Interviewer: What is the target, and where does the binder sit?

Designer: The target is CyaY, a bacterial iron-sulfur cluster assembly protein. The binder, a nanobody, sits on its beta strands and neighbouring loops. Every structure and outcome discussed here is computed, and none is measured.

Interviewer: The target sequence is: MNESEFDKRATDTLLRIEQAIEESGADIDFEGAGGILTLEFANGSKIIINKQGAAKQIWVAARSGGFHYGYVNGEWVNDQGGGELFAELSRLVREQSGEDVTLGS

The starting nanobody is: EVQLVESGGRLVRTGGSLRLSCAASGSILSFDIVGWFRQAPGKEREVVALIYTAGNTNWHADFVKGRFTISRDNAKNTVYLQMNSLKPEDTAVYYCAALNLEKGKEYWGQGTQVTVSS

In silico complex, binder last:
Amino acid sequence: MNESEFDKRATDTLLRIEQAIEESGADIDFEGAGGILTLEFANGSKIIINKQGAAKQIWVAARSGGFHYGYVNGEWVNDQGGGELFAELSRLVREQSGEDVTLGS
Amino acid sequence: EVQLVESGGRLVRTGGSLRLSCAASGSILSFDIVGWFRQAPGKEREVVALIYTAGNTNWHADFVKGRFTISRDNAKNTVYLQMNSLKPEDTAVYYCAALNLEKGKEYWGQGTQVTVSS
């Protein structure tokens, strides 16, 4: 996947995450700009999701650690353990915020 | 705005060890991520190991797990990469990076050459 294709797919994915958060109704503030999506929870903690062009991945920085997702066969897949981005992000949000949400892909 | 200077790269034999250092001109705690990438001739740059500042957690690529360890000394504004059990495949220029994710800013060092002979 070239850089232009990565940029488009990753940008589309960040927008889908924003939409999923809005559709969930959860108490999550978010701000998207320049390929970076910052989630802020009621407890004041954050998850940062960004396009990382140097690695052609979407990176998720959560309190529990960093998770890196590459595009494989139409899905964003964790390079360690193979978990899918939306499922893992749902878990991270539940763990960090206490909100009982499932973010739809 | 921030300068990163790598040092410690040299020629070592297979099975050997090496420690890389990255000195920052400012506080490394001001960045969301500090860490190491590498690039071998004719290959794409790849992530080796990272420290996520907020959670004080480390991430290591699978190809270096058990062999390389990232660490930092906040008082010295220095990030380290301890490289053990080196293989010829580890031959590359190693780059230090400091990333501010919320502001979209990336700072990179000039790189230090590591060469592993068979």
């Amino acid at each position: 996947m070239n850089e232009s294709e990565f940029d488009k797919r990753a940008t589309d994915t960040l927008l889908r995450i924003e939409q999923a958060i809005e559709e969930s109704g959860a108490d999550i503030d978010f701000e998207g700009a320049g390929g970076i999506l910052t989630l802020e929870f009621a407890n004041g903690s954050k998850i940062i999701i960004n396009k990382q062009g140097a690695a052609k991945q979407i990176w998720v920085a959560a309190r529990s650690g960093g998770f890196h997702y590459g595009y494989v066969n139409g899905e964003w897949v964790n390079d360690q353990g193979g978990g899918e981005l939306f499922a893992e992000l749902s878990r991270l949000v539940r763990e960090q915020s206490g909100e009982d949400v499932t973010l739809g892909s | 705005e921030v300068q990163l200077v790598e040092s410690g790269g040299r020629l070592v034999r297979t099975g050997g060890s090496l420690r890389l250092s990255c000195a920052a001109s400012g506080s490394i705690l001001s960045f969301d991520i500090v860490g190491w990438f590498r690039q071998a001739p004719g290959k794409e740059r790849e992530v080796v190991a990272l420290i996520y500042t907020a959670g004080n957690t480390n991430w290591h690529a699978d190809f270096v797990k058990g062999r390389f360890t990232i660490s930092r000394d906040n008082a010295k504004n220095t990030v380290y990469l301890q490289m053990n059990s080196l293989k010829p495949e580890d031959t590359a220029v190693y780059y230090c990076a400091a990333l501010n994710l919320e502001k979209g800013k990336e700072y990179w060092g000039q790189g230090t050459q590591v060469t592993v002979s068979s």

How do they meet?

Designer: Numbering runs sequentially along each chain, with no antibody scheme. The binder's Ile33, Phe37, Val47, Leu50 and Leu99 gather around target Trp59. Binder Tyr52 hydrogen-bonds to target His68, and the binder's own Trp59 lies against target His68 and Gln80. This design is our baseline until a variant beats it.

Interviewer: What happens with Leu99 to Gln, in the binder's CDR3 loop, where leucine rests on target Trp59?

Designer: It comes out ahead in the prediction and becomes the baseline. Gln99 hydrogen-bonds to target Gln52, so an amide probably suits this partly polar spot better than a hydrocarbon does.

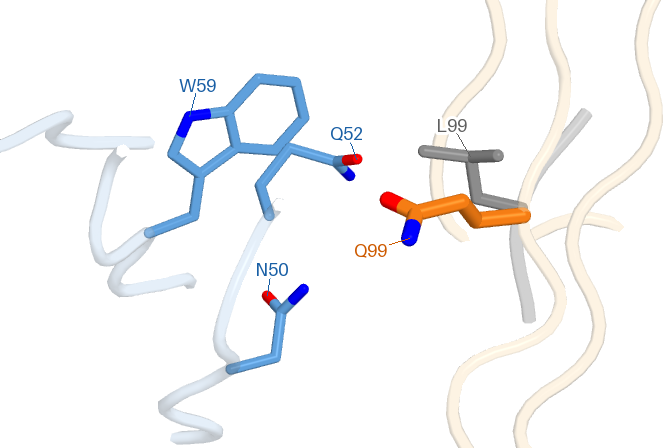
Leu99 to Gln, with the old side chain gray, the new one orange, and target Asn50, Gln52 and Trp59 blue. Here and below, any dashes link polar atoms that lie close in one sampled model; the discussion ignores those that don't recur across predictions.

Interviewer: Binder Leu101, also in CDR3, contacts target Ile48 and Asn50. What about Leu101 to Val?

Designer: That variant ranks lower, so leucine stays. Valine touches target Ile36 and Ile48 but misses Asn50, perhaps because it is shorter.

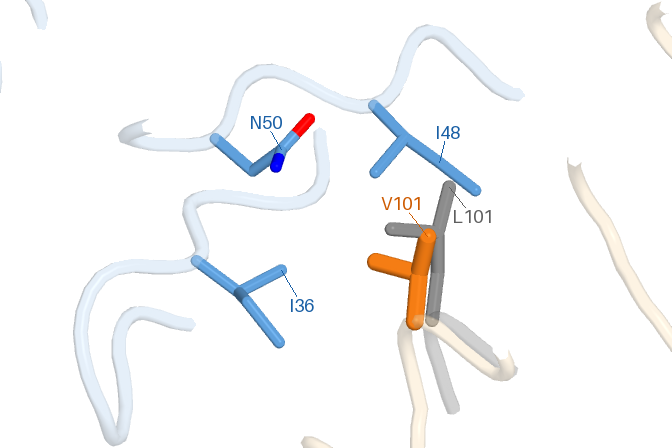
Leu101 to Val beside target Ile36, Ile48 and Asn50.

Interviewer: And Gln99 to Tyr, replacing the hydrogen-bond partner of target Gln52?

Designer: It underperforms badly in silico. The model finds no reliable placement for the binder, so there are no contacts to interpret, though the ring may be too bulky here.

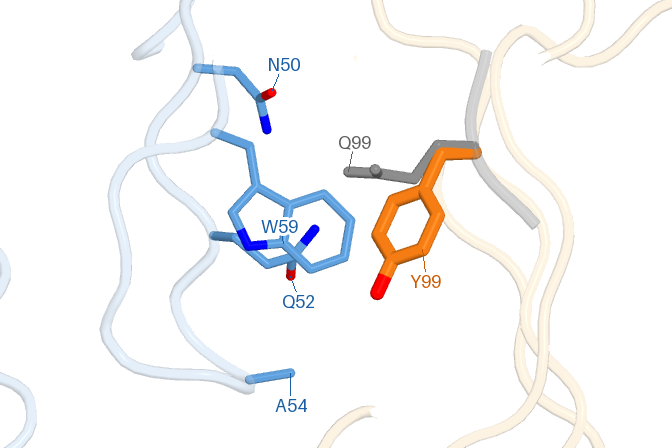
Gln99 to Tyr, overlaid on the earlier pose, with target Asn50, Gln52, Ala54 and Trp59.

Interviewer: In CDR2, binder Leu50 leans on target Trp59. How does Leu50 to Trp fare?

Designer: The predicted effect is strongly negative, and the binding geometry is uncertain. A double ring plausibly crowds the cluster around the target's tryptophan.

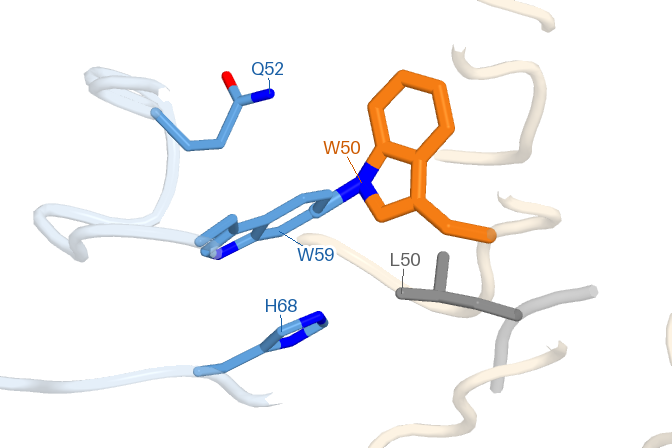
Leu50 to Trp near target Gln52, Trp59 and His68.

Interviewer: The binder's Trp59, in CDR2, lies against target His68 and Gln80 and now hydrogen-bonds to that histidine. What does Trp59 to Ser do?

Designer: By the model, this variant is far less likely to bind. Serine makes no stable contact, and the nanobody docks differently, suggesting that the broad ring helps position it.

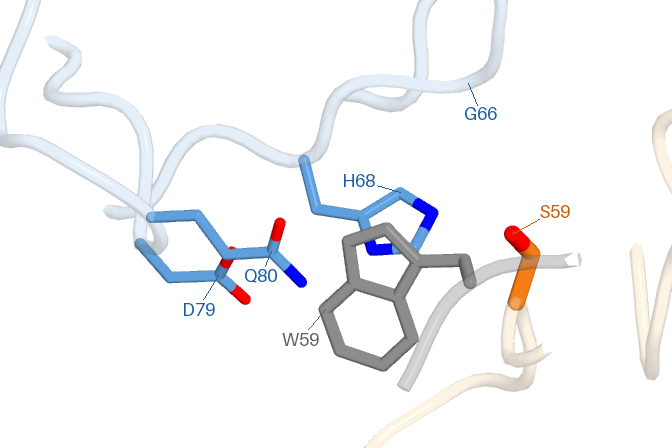
Binder Trp59 to Ser with target Gly66, His68, Asp79 and Gln80.

Interviewer: And binder Trp59 to His, starting from those same contacts?

Designer: It ranks far lower, with no dependable pose. A smaller aromatic ring apparently cannot replace tryptophan's surface, even though it can form hydrogen bonds.

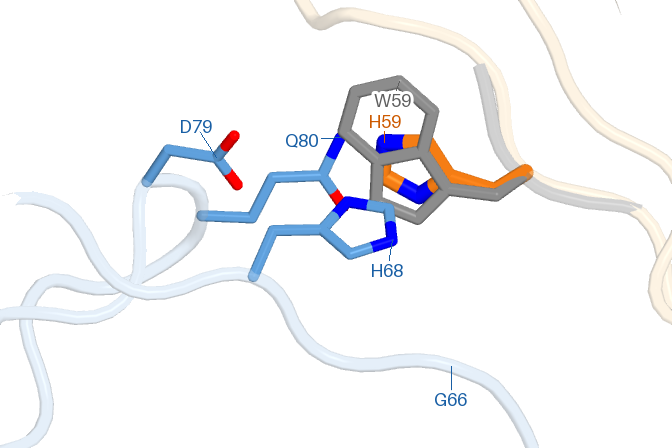
Binder Trp59 to His, overlaid on the earlier pose, with target Gly66, His68, Asp79 and Gln80.

Interviewer: Binder Gly55, in CDR2, just grazes target Arg63. What about Gly55 to Glu?

Designer: It falls far behind in the prediction. One might expect a salt bridge to the arginine, but no convincing complex emerges. Burying a charge here may cost too much.

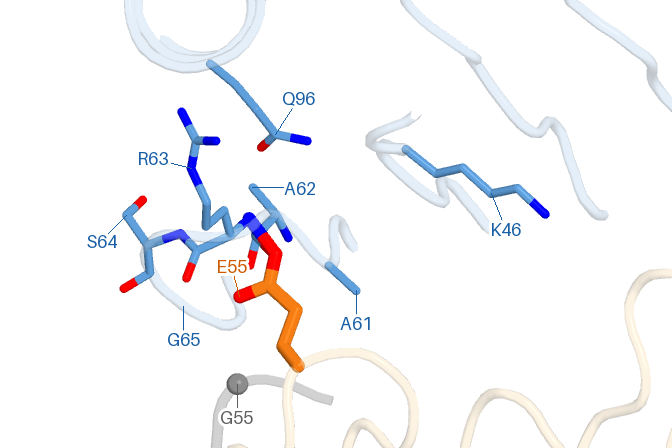
Gly55 to Glu among target residues including Lys46, Ala61 and Arg63.

Interviewer: In CDR3, binder Glu106 brushes target Gln52. How does Glu106 to Leu do?

Designer: It outperforms the baseline in silico and is carried forward. Leucine lightly touches target Gln52 and Ala54, while binder Asp62 loses target Gln80 and binder Leu101 loses target Asn50. Those contacts hardly explain the gain; removing the charge may help.

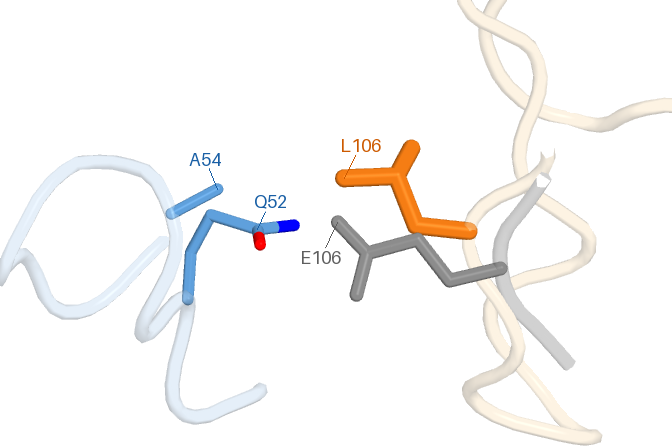
Glu106 to Leu beside target Gln52 and Ala54.

Interviewer: Given those light contacts, what does Leu106 to Tyr do?

Designer: The predicted effect is negative, so leucine remains. Tyrosine presses against target Gln52 and hydrogen-bonds to it, but the binder's framework residues Phe37 and Trp108 lose target Ala54. The new bond seems not to repay the lost packing.

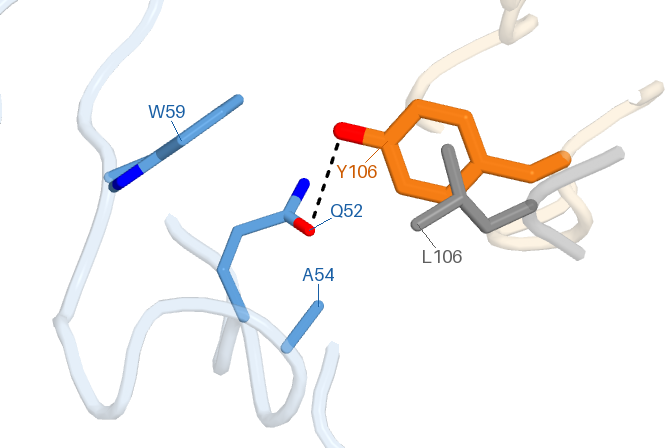
Leu106 to Tyr with target Gln52, Ala54 and Trp59.

Interviewer: Binder Tyr52, in CDR2, covers target Ala61, Gly66 and His68, hydrogen-bonding to the histidine. What about Tyr52 to Leu?

Designer: It ranks much lower, and the model cannot place it reliably. A flat ring probably fits over small alanine and glycine residues, and leucine lacks both that shape and the hydroxyl.

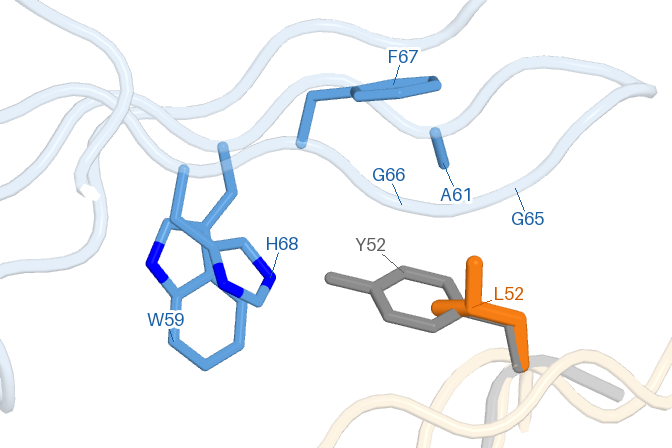
Tyr52 to Leu, overlaid on the earlier pose, near target Ala61, Gly66 and His68.

Interviewer: Suppose Gln99 to Tyr comes with Asn100 to Asp in CDR3. The glutamine bonds to target Gln52, and the asparagine has no consistent partner.

Designer: The pair comes out far behind in the prediction. Tyr99 only skims target Gln52, Asp100 finds no stable contact, and binder Glu102 loses its salt bridge to target Lys46. Tyrosine is suspect from its earlier result, but the aspartate's share is unknown.

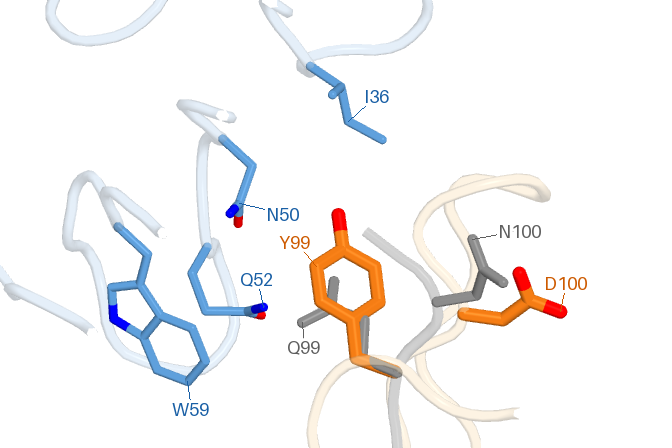
Gln99 to Tyr and Asn100 to Asp with target Ile36, Asn50, Gln52 and Trp59.

Interviewer: Binder Asp32, in CDR1, has no lasting target contact. What does Asp32 to Asn do?

Designer: It ranks higher and becomes the baseline. Asn32 grazes target Ile48, while binder Asp62 regains target Gln80 and binder Leu101 regains target Asn50. A neutral amide is probably easier than a carboxylate to accommodate beside a hydrophobic surface.

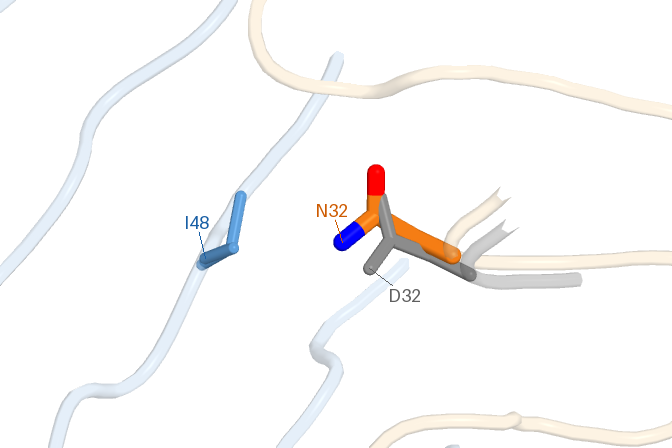
Asp32 to Asn beside target Ile48.

Interviewer: What about Thr53 to Ile with Gln99 to Arg? The threonine, in CDR2, has no regular contact, while the glutamine bonds to target Gln52.

Designer: Binding is much less likely, by the model, and no trustworthy pose appears. A long, charged arginine may fit poorly, but the mutations' effects cannot be separated.

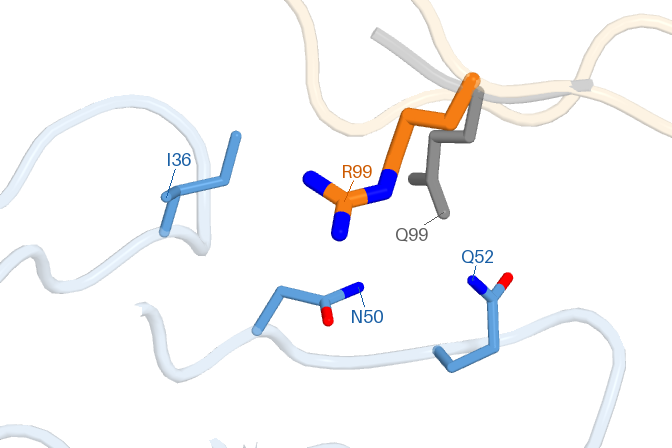
Gln99 to Arg, overlaid on the earlier pose, with target Ile36, Asn50 and Gln52.

Interviewer: Binder Leu50 still rests on target Trp59. How does Leu50 to Ser fare?

Designer: It underperforms in silico and is dropped. Serine keeps that contact and hydrogen-bonds to target His68. Binder Ile33 and Tyr52 reach target Asn50, and binder Thr57 meets target Ala61. However, the binder's Phe37, Glu44 and Tyr52 lose target Trp59, Lys56 and Gly66, respectively. A small polar residue may loosen the hydrophobic cluster.

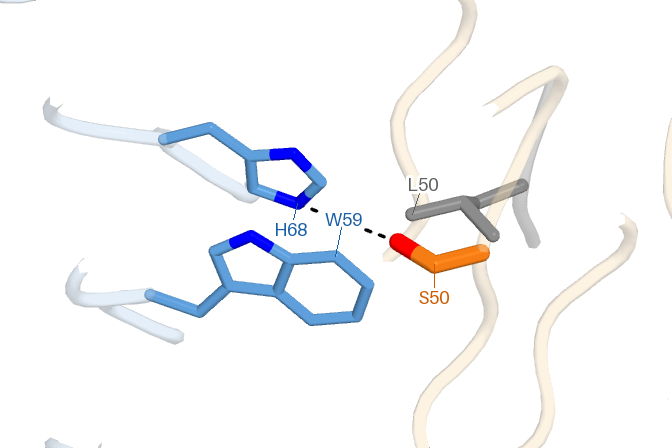
Leu50 to Ser with target Trp59 and His68.

Interviewer: And Asn56 to Asp with Leu106 to Gly? The asparagine, in CDR2, has no stable partner, and the leucine brushes target Gln52 and Ala54.

Designer: That variant ranks far lower. Neither new residue holds a target contact. Glycine may make CDR3 too flexible, though the added charge could also matter.

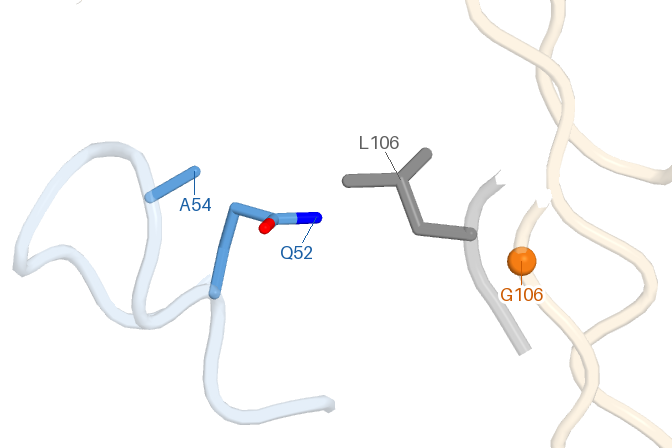
Leu106 to Gly near target Gln52 and Ala54.

Interviewer: What about Leu50 to Phe with Gly55 to Val? The leucine contacts target Trp59, and the glycine skims target Arg63.

Designer: The predicted effect is positive, and both mutations join the baseline. Phe50 stays on target Trp59, while Val55 nestles against target Lys46, Ile48 and Ala61. Binder Asn32 and Tyr52 gain target Ile36 and Trp59, respectively, and binder Arg45 hydrogen-bonds to the backbone of target Ala54. Meanwhile the binder's Phe37, Glu44 and Gln99 lose their respective links to target Trp59, Lys56 and Gln52. Added hydrophobic packing probably outweighs those losses, but neither mutation can take sole credit.

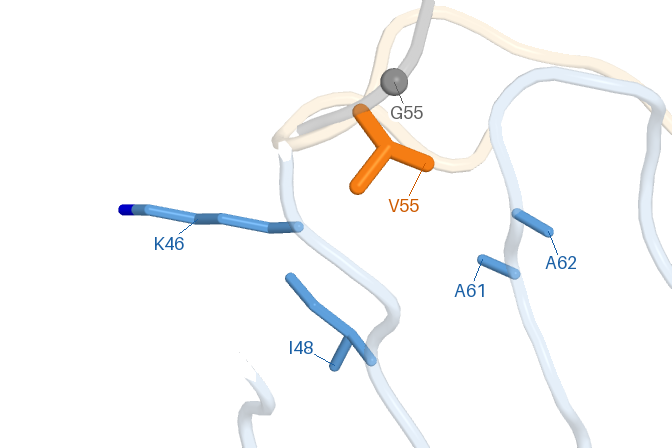
Gly55 to Val, with the old binder overlaid on the new pose, near target Lys46, Ile48, Ala61 and Ala62.

Interviewer: Binder Leu106 still lightly touches target Gln52 and Ala54. What does the reversal, Leu106 to Glu, do here?

Designer: It underperforms by a wide margin in silico, so leucine stays. Glutamate makes the same faint contacts, and binder Gln99 recovers its bond to target Gln52. But Gln99 leaves target Ile36, and binder Val55 leaves target Lys46 and Ile48. The charge may shift the packing across the interface.

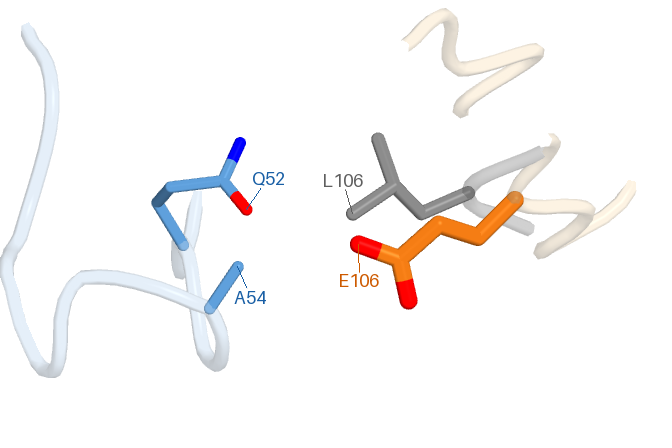
Leu106 to Glu beside target Gln52 and Ala54.

Interviewer: Binder Lys103, in CDR3, grazes target Gly34. What about Lys103 to Arg?

Designer: It ranks about level, and the baseline keeps lysine. Arginine grazes the same glycine, so exchanging positive side chains seems to matter little at this edge.

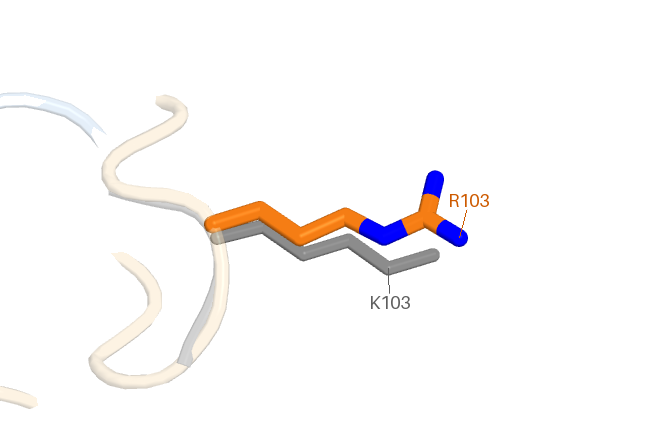
Lys103 to Arg, with no target residue close enough to be drawn.

Interviewer: Which design is best overall?

Designer: The one carrying Asp32 to Asn, Leu50 to Phe, Gly55 to Val, Leu99 to Gln and Glu106 to Leu. It ranks far higher than the start, and its interface is confidently predicted.

Its sequence is: EVQLVESGGRLVRTGGSLRLSCAASGSILSFNIVGWFRQAPGKEREVVAFIYTAVNTNWHADFVKGRFTISRDNAKNTVYLQMNSLKPEDTAVYYCAAQNLEKGKLYWGQGTQVTVSS

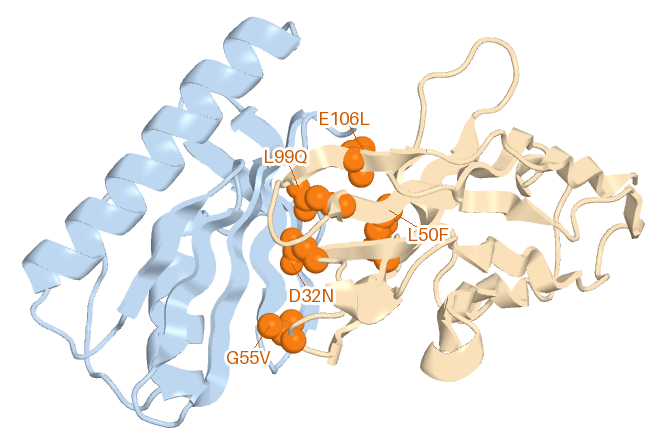
The whole final complex, with the target pale blue, the binder pale orange and the changed side chains as orange spheres.

Interviewer: What does this target want from a binder?

Designer: The predictions favor aromatic anchors in CDR2: Tyr52 over target Ala61 and Gly66, bonded to His68, and the binder's Trp59 against target His68 and Gln80. They favor hydrophobic cover for target Trp59 from binder Ile33, Val47 and position 50, where phenylalanine does best in combination with Val55 beside target Ile48.

They also favor neutral amides at binder positions 32 and 99, both finally resting on target Ile36, with Gln99 hydrogen-bonded to target Asn50. Leucine is preferred at binder positions 101 and 106.

They disfavor shrinking the aromatic anchors, tryptophan or serine at 50, tyrosine at 99 or 106, and negative charge at 32, 55 or 106. An extra hydrogen bond at 50 or 106 is not expected to help when it costs packing elsewhere.